# Designing a minibinder against xylose isomerase

The target is a xylose isomerase from Pseudomonadota, possibly a single domain of the full protein.

Target sequence: MQKLEVFQSIWGMERRRPDGHEWPIEEQVEMLKDAGYAGMDLLTGVTDGARKAQKLLSKAGLACTACAFPKSVEGFQSDIDMAMELGARHLNVIGQMYPMTVAEGADIIKRWLEMADQAGMPCMIETHRDCITTDMLYTLQLMEAVPEMKVCADLSHFVVAREFTWPIPTRDEHWIQQVLDRSVAFQGRVASREQVQIQLDFPQQQGWVTRFRQWWEDGIRKWRYREAPDATLNFLIELGPPPYAITDKDGWELSDRWEEGLVIKGWIEEIWARLEVEGKANQD

Starting binder, 63 residues: MYEKLKKLAEIYGPNSIIGIIYRVIKEQYEELGEVSEKEAVEKAIVYAQKFGLDLEDRLEELA

Predicted structure:
């Protein structure tokens, strides 16, 4: 049976206390456990911090995923080694390299994927601003040139980078569906055309909220049709602190990212439940 | 390396990406004692990467 596992970003936990301060990592882990998260996404570049978090997660019966920002092909090995040490469910790559041609970019991605495969680490490439996947059309060409490329879909970056209009043009929708065709993991963040991260309950944002929920459903449906009957989908709640989060003039966030994360988690769990019913009907 | 981060935050100002990251890290390291100096620097570098900023290179260049 296919499984859904929802993770929380360690970066997204920054500055979440109502008084504007930080929760200690021990408390963050207990909050995740109490809320029913599968675990936490850790950052390979924060070495001792990731090790400490992993030990606490393991003690609580929780898992981890890993995220890395390699700046070279050869430098990626240290991220792989850390992800293996952490026992991460996957290694998500935000690749900070800027090749000028599809051929060069394809070579870099092929080498990263080969290195991870040699270690036995499931690896995917995240769609993200100011990295190898910053441009949506270039990313589509990379995906064509590298058939083994698996995507972690963070669609918020494409919405802002391409300034998606409302209503969304048919061409942009088509290109998003191609990204979703290759998506094996997802980042839970809603954007508008001008803001990479928006408040989920603001009336002016409801068109974008509806659209992202539909894109996540489309992507998860495609994933369930494509992937093995025992595969696990990792979905990451990733609501970053300021300046991703919008603040008032005094620097206070305009919404509660912990509660918003629970809202997104609930949406994804409801989508998953509906798709399980749909999948059963199709098998019969 | 932490003192270099502090110096860069002063140079770029409190509303820069480096300044914003520094304030978060300062609270965790100096005020709360929840992270070591090494971890504080590593966090700053990785958080800067969320914004496409190679802070590690900037820290190495600062004499």
């Amino acid at each position: 049976m296919q499984k859904l596992e929802v993770f929380q970003s360690i970066w997204g936990m920054e500055r979440r206390r109502p008084d504007g301060h930080e929760w200690p990592i021990e408390e963050q882990v207990e909050m995740l456990k109490d809320a029913g998260y599968a675990g936490m996404d850790l950052l390979t570049g924060v070495t001792d911090g990731a090790r400490k978090a992993q030990k606490l997660l393991s003690k609580a019966g929780l898992a981890c995923t890993a995220c890395a920002f390699p700046k070279s092909v050869e430098g990626f090995q240290s991220d792989i080694d850390m992800a293996m040490e952490l026992g991460a469910r996957h290694l998500n790559v935000i690749g900070q390299m800027y090749p000028m041609t599809v051929a060069e970019g394809a070579d870099i991605i092929k080498r990263w994927l080969e290195m991870a495969d040699q270690a036995g680490m499931p690896c995917m490439i995240e769609t993200h601003r100011d990295c190898i996947t910053t441009d949506m059309l270039y990313t589509l060409q990379l995906m064509e040139a590298v058939p083994e490329m698996k995507v972690c879909a963070d669609l918020s970056h494409f919405v802002v980078a391409r300034e998606f209009t409302w209503p969304i043009p048919t061409r942009d929708e088509h290109w998003i569906q191609q990204v979703l065709d290759r998506s094996v993991a997802f980042q839970g963040r809603v954007a508008s055309r001008e803001q990479v991260q928006i408040q989920l309950d603001f009336p002016q944002q409801q068109g974008w909220v509806t659209r992202f929920r539909q894109w996540w459903e489309d992507g998860i449906r495609k994933w369930r049709y494509r992937e093995a009957p025992d595969a696990t989908l990792n979905f990451l709640i990733e609501l970053g602190p300021p300046p991703y989060a919008i603040t008032d003039k005094d620097g206070w966030e305009l919404s509660d990212r912990w509660e918003e994360g629970l809202v997104i988690k609930g949406w994804i769990e409801e989508i998953w439940a509906r798709l399980e019913v749909e999948g059963k009907a199709n098998q019969d | 390396m932490y003192e270099k981060l502090k110096k860069l935050a002063e140079i770029y100002g409190p509303n820069s990406i480096i300044g914003i990251i520094y304030r978060v890290i300062k609270e965790q390291y100096e005020e709360l004692g929840e992270v070591s100096e090494k971890e504080a620097v590593e966090k700053a570098i990785v958080y800067a990467q969320k914004f496409g900023l190679d802070l590690e290179d900037r820290l190495e260049e600062l004499a």

The site is built largely from loops. It includes the target's hydrophobic Trp11, Leu43, Val46 and Phe69, a stretch from Pro242 to Tyr244, and charged residues such as Glu14, Glu22, Asp48, Lys71 and Glu238. The binder meets it mainly with helices 2 and 3.

All structures and changes in binding described here are a model's predictions, not experimental observations. Each round mutates the template, meaning the best design so far, and is judged against it.

## The polar rim

Round 1 combines Q49E and E56Y, and scores below the template. In helix 3, the binder's Gln49 lies against target Phe69 and Gln96 and hydrogen-bonds to the latter. Glu49 keeps the packing but trades that bond for a salt bridge to target Lys71. In helix 4, Tyr56 gives up Glu56's bridge to the same lysine and finds no stable partner. Moving the charge may be a poor exchange, though either mutation could be responsible.

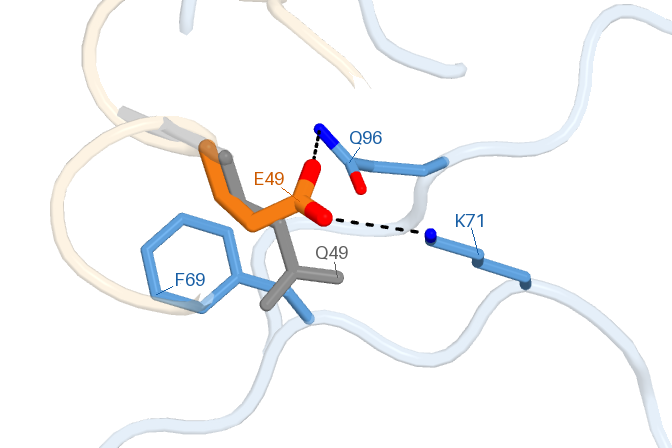
Q49E beside target Phe69, Lys71 and Gln96, with the old side chain in gray, the new one in orange and target residues in blue. Throughout, dashed lines are the polar contacts of just the one model drawn; some don't hold up in repeat predictions, and the text doesn't count them.

Round 2 brings Q28H, E34M and D54E, and comes out about level with the template. His28, in helix 2, preserves the glutamine's hydrogen bond to target Glu14. In the binder's loops, Met34 rests on target Glu22, which Glu34 only grazes, and Glu54 maintains the aspartate's salt bridge to target Lys71. The polar interactions survive, which probably explains the tie, and the template is kept.

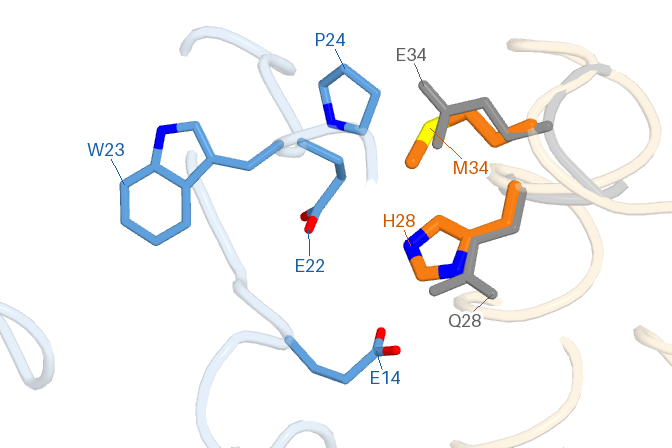
Q28H and E34M with target Glu14, Glu22, Trp23 and Pro24.

## Helix 3 at target Glu14 and Val46

Round 3 makes K43I, which scores far below the template. The binder's Lys43 forms a salt bridge with target Glu14 while packing against target Val46. Isoleucine offers a hydrophobic surface but no charge, and the model finds no reliable placement for this binder.

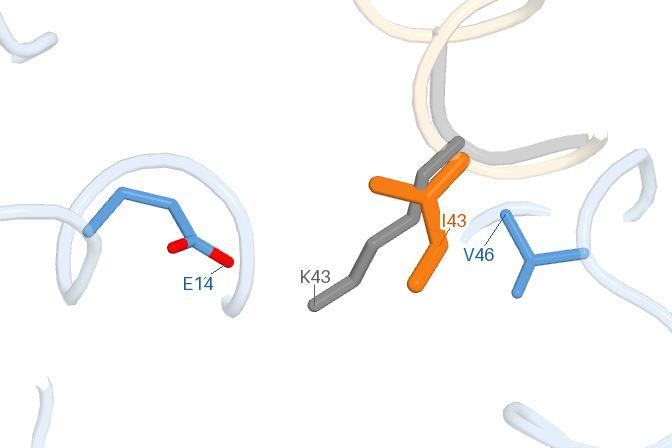
K43I with target Glu14 and Val46.

With K43L in round 4, the design also scores far below the template. Again there is no trustworthy complex to inspect. Leucine suits a helix better than the β-branched isoleucine, so the shared result points to the missing lysine, most likely its charge pairing with target Glu14.

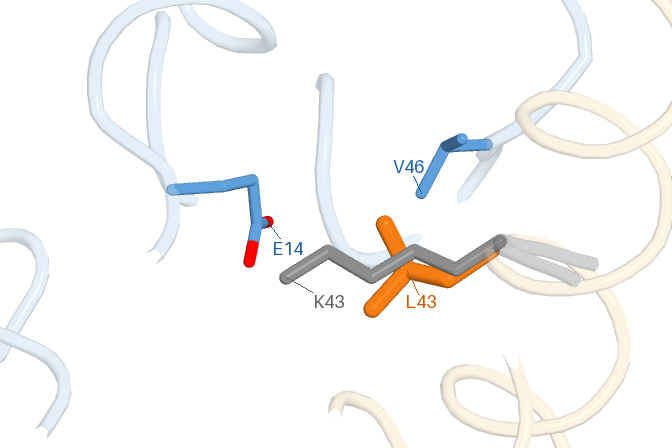
K43L with target Glu14 and Val46.

## The two ends of helix 3

Round 5 introduces F51H, which scores above the template and is carried forward. At the far end of helix 3, the old and new rings both pack on target Pro243 and Tyr244, so the contacts do not explain the gain. A smaller, more polar ring may simply be more comfortable beside this loop.

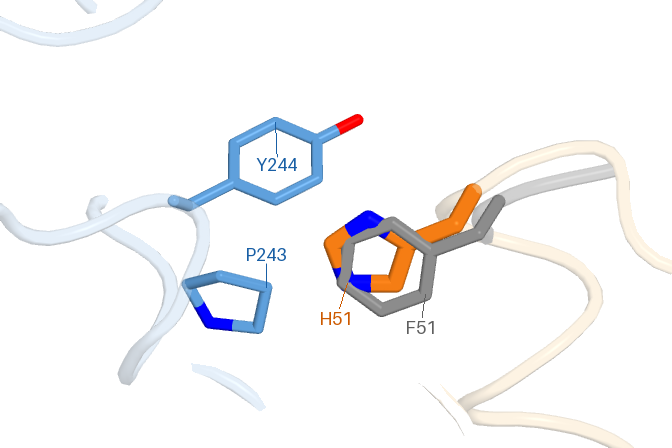
F51H with target Pro243 and Tyr244.

E39D, in round 6, scores below the new template. Near the start of helix 3, the binder's Glu39 packs on target Gly49. The shorter Asp39 hydrogen-bonds to the backbone of target Asp48 and Gly49, but brings its negative charge close to that of Asp48. Elsewhere, binder Ile20 loses contact with target Pro243. Repulsion and a small shift of the binder may outweigh the new bonds.

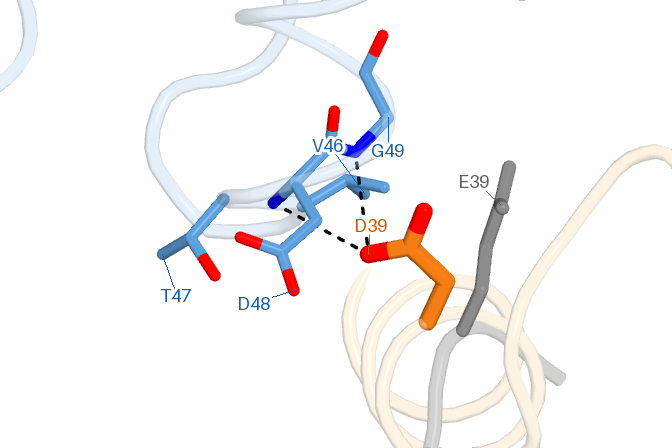
E39D with target Val46, Thr47, Asp48 and Gly49.

Round 7 joins E27D, E42M and H51E, and the result lands far below the template. Before mutation, the binder's Glu27 sits near the like charge of target Glu22, Glu42 hydrogen-bonds to target Thr47, and His51 rests on target Pro243 and Tyr244. The variant cannot be placed with confidence. Removing both a hydrogen-bonding group and a packing ring could be costly, but the blame cannot be divided.

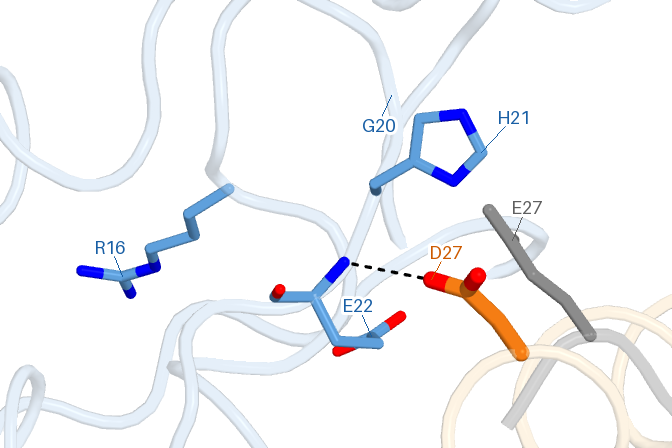
E27D with target Arg16, Gly20, His21 and Glu22.

## The hydrophobic patch and the proline loop

In round 8, Q28Y with Y47R scores far below the template. The binder's Tyr47, in helix 3, packs on target Trp11, Glu14 and Leu43 and hydrogen-bonds to Glu14. Arg47 makes a salt bridge to that glutamate but loses the packing, while Tyr28 turns its hydrogen bond from target Glu14 to Glu22. Binder Ile20 and Val46 also come away from target Pro243 and Phe69, respectively. A charge pair seems a poor substitute for the ring, although Q28Y may share the cost.

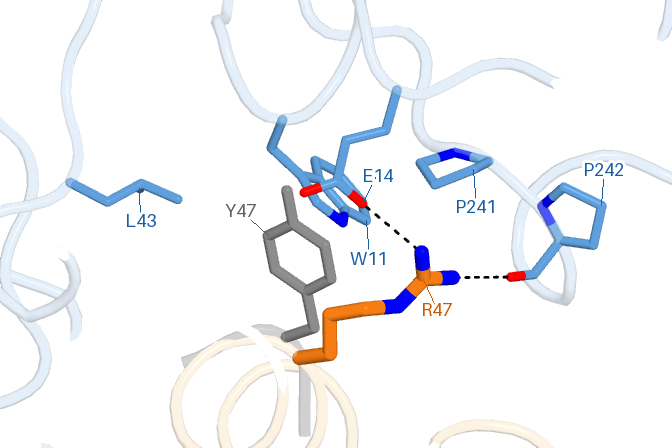
Y47R with target Trp11, Glu14, Leu43, Pro241 and Pro242.

Round 9 pairs Q28A with V46S and scores below the template. Ala28 cannot hydrogen-bond to target Glu14. The binder's Val46, in the middle of helix 3, fits against target Leu43, Gly45, Val46 and Phe69, whereas the small, polar serine reaches only Leu43. Binder Ile20 again leaves target Pro243. Both mutations remove interactions, and either could account for the drop.

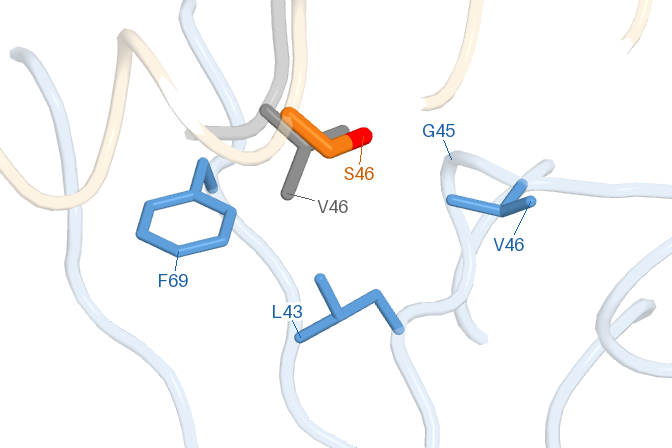
V46S with target Leu43, Gly45, Val46 and Phe69.

K50M and H51F together, in round 10, also score below the template. The binder's Lys50 lies across target Trp11 and Phe69 and forms a salt bridge to target Glu238. Met50 adds packing on target Leu43 but loses that bridge and a backbone hydrogen bond to target Tyr244. Phe51 adds a contact with target Trp11, yet undoes the gain of round 5, so the methionine need not be at fault.

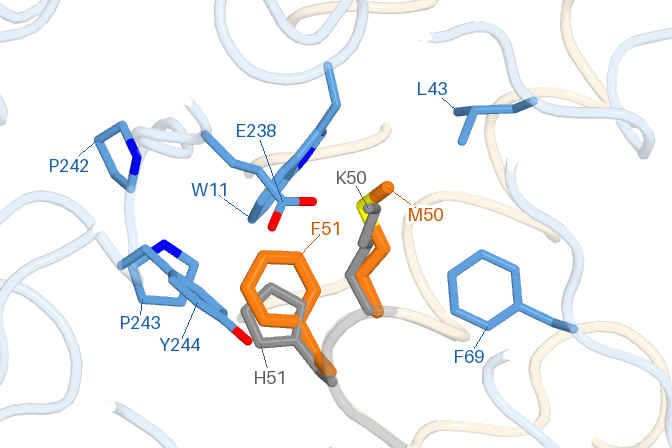
K50M and H51F with target Trp11, Leu43, Phe69, Glu238, Pro243 and Tyr244.

Round 11 combines I20W and K50F, which score above the template and are both adopted. In helix 2, Ile20 touches only target Pro243, while the broad Trp20 ring also covers Pro242, Thr247 and Gly251. Phe50 packs on target Trp11, Leu43 and Phe69 and retains the backbone bond to Tyr244. Better hydrophobic packing appears to repay the lost bridge to target Glu238, though neither mutation is tested alone.

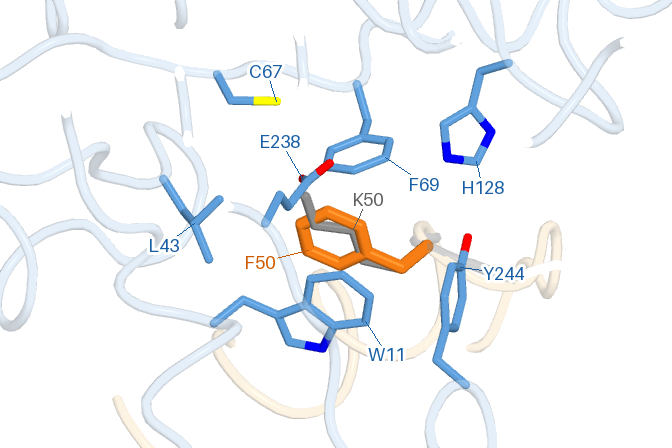
K50F with target Trp11, Leu43, Phe69, His128, Glu238 and Tyr244.

## The edge at target Thr47 and the nonpolar contacts

Round 12 makes E42A and scores below the template. The binder's Glu42, in helix 3, packs on target Val46 and Thr47 and hydrogen-bonds to the threonine's side chain and backbone. Alanine only brushes target Gly45 and Val46, and binder Lys38 loses its salt bridge to target Asp48. A methyl group is probably too little to support this edge.

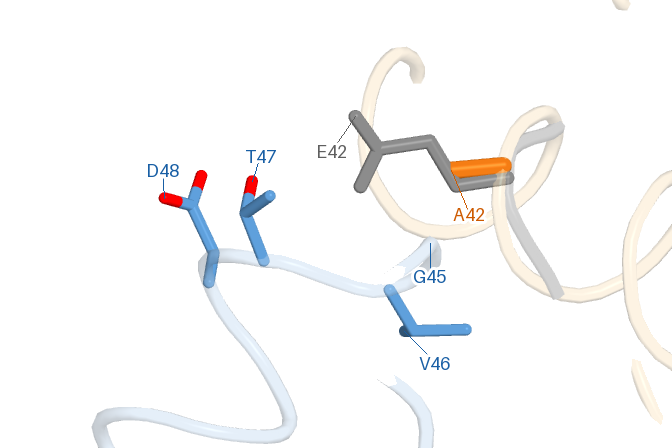
E42A with target Gly45, Val46, Thr47 and Asp48.

F50M, in round 13, scores on a par with the template, so Phe50 stays. Methionine reaches the same target Trp11, Leu43 and Phe69 and keeps the backbone bond to Tyr244. The position seems to need hydrophobic bulk more than a ring. This also casts suspicion on H51F in round 10, although the background differs.

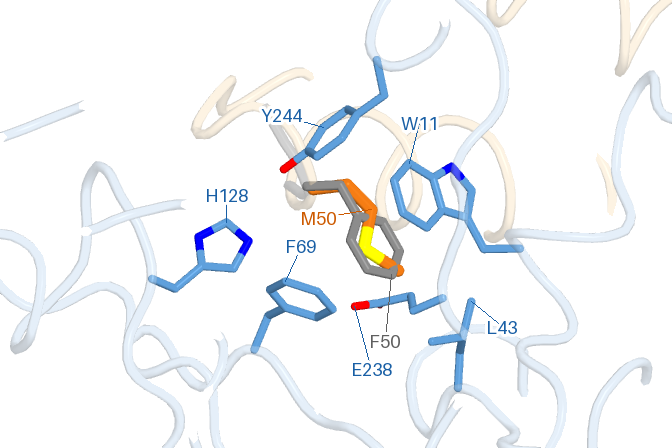
F50M with target Trp11, Leu43, Phe69, His128, Glu238 and Tyr244.

Round 14 tries W20F, which scores about the same as the template, and Trp20 is retained. Phe20 still packs on target Pro242 and Pro243 but no longer reaches Thr247 or Gly251. Those outer contacts appear to add little, provided a ring lies against the prolines.

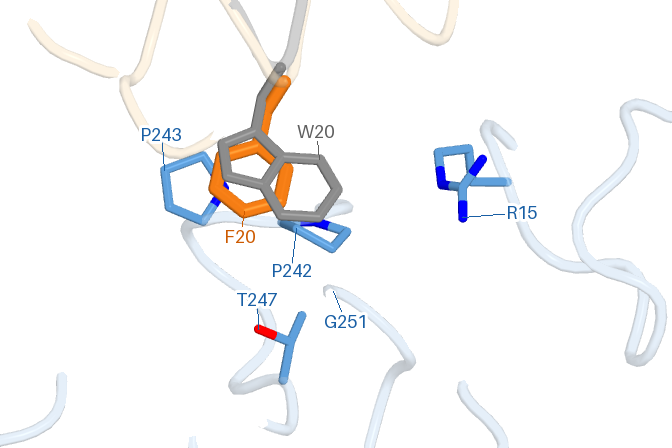
W20F with target Arg15, Pro242, Pro243, Thr247 and Gly251.

In round 15, E34S, E42D and Q49S together score above the template and replace it. Ser34 has no lasting contact, where Glu34 had only glancing ones. Asp42 still packs on target Val46 but loses the bonds to Thr47, and binder Lys38 switches from target Asp48 to a hydrogen bond with Thr47. Ser49 stays against target Phe69 while giving up the glutamine's hydrogen bonds. These contacts do not account for the gain, and no one mutation can be credited. They do show that the old bonds at positions 42 and 49 are dispensable in this combination.

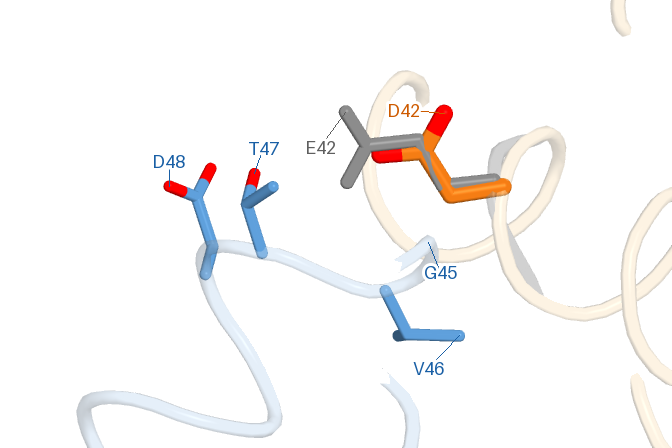
E42D with target Gly45, Val46, Thr47 and Asp48.

## The resulting design

The best design overall comes from round 15 and carries I20W, E34S, E42D, Q49S, K50F and F51H. It scores far above the starting binder, and its interface is predicted with confidence.

Final sequence: MYEKLKKLAEIYGPNSIIGWIYRVIKEQYEELGSVSEKEAVDKAIVYASFHGLDLEDRLEELA

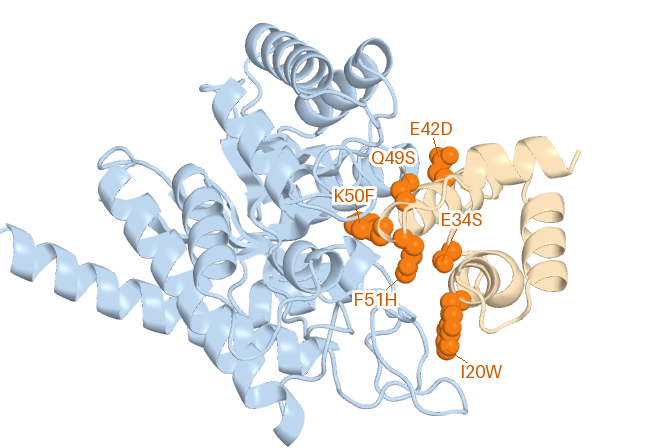
The whole complex, with the target in pale blue, the binder in pale orange and side chains that differ from the start as orange spheres.

## What the target wants

The predictions favor a binder whose helix 3 covers the patch formed by target Trp11, Leu43, Val46 and Phe69. The best design does this with Val46, Tyr47 and Phe50, and methionine serves about as well at position 50. Against the target's proline loop, the model prefers histidine over phenylalanine at binder position 51 and accepts either tryptophan or phenylalanine at position 20.

Target Glu14 is the main polar anchor. The clearest predicted requirement is binder Lys43, accompanied by hydrogen bonds from Tyr47 and from glutamine or histidine at position 28. At the rim, the favored design keeps acidic residues at binder positions 54 and 56 facing target Lys71, an acid at 42, and serines at 34 and 49.

The predictions argue against isoleucine or leucine at binder position 43, aspartate at 39 and alanine at 42. They also disfavor Ser46 and Arg47, though each is seen only alongside a mutation at position 28. An added salt bridge or hydrogen bond is not enough to improve predicted binding here, and preserving the hydrophobic fit and the pairing with target Glu14 appears to matter more.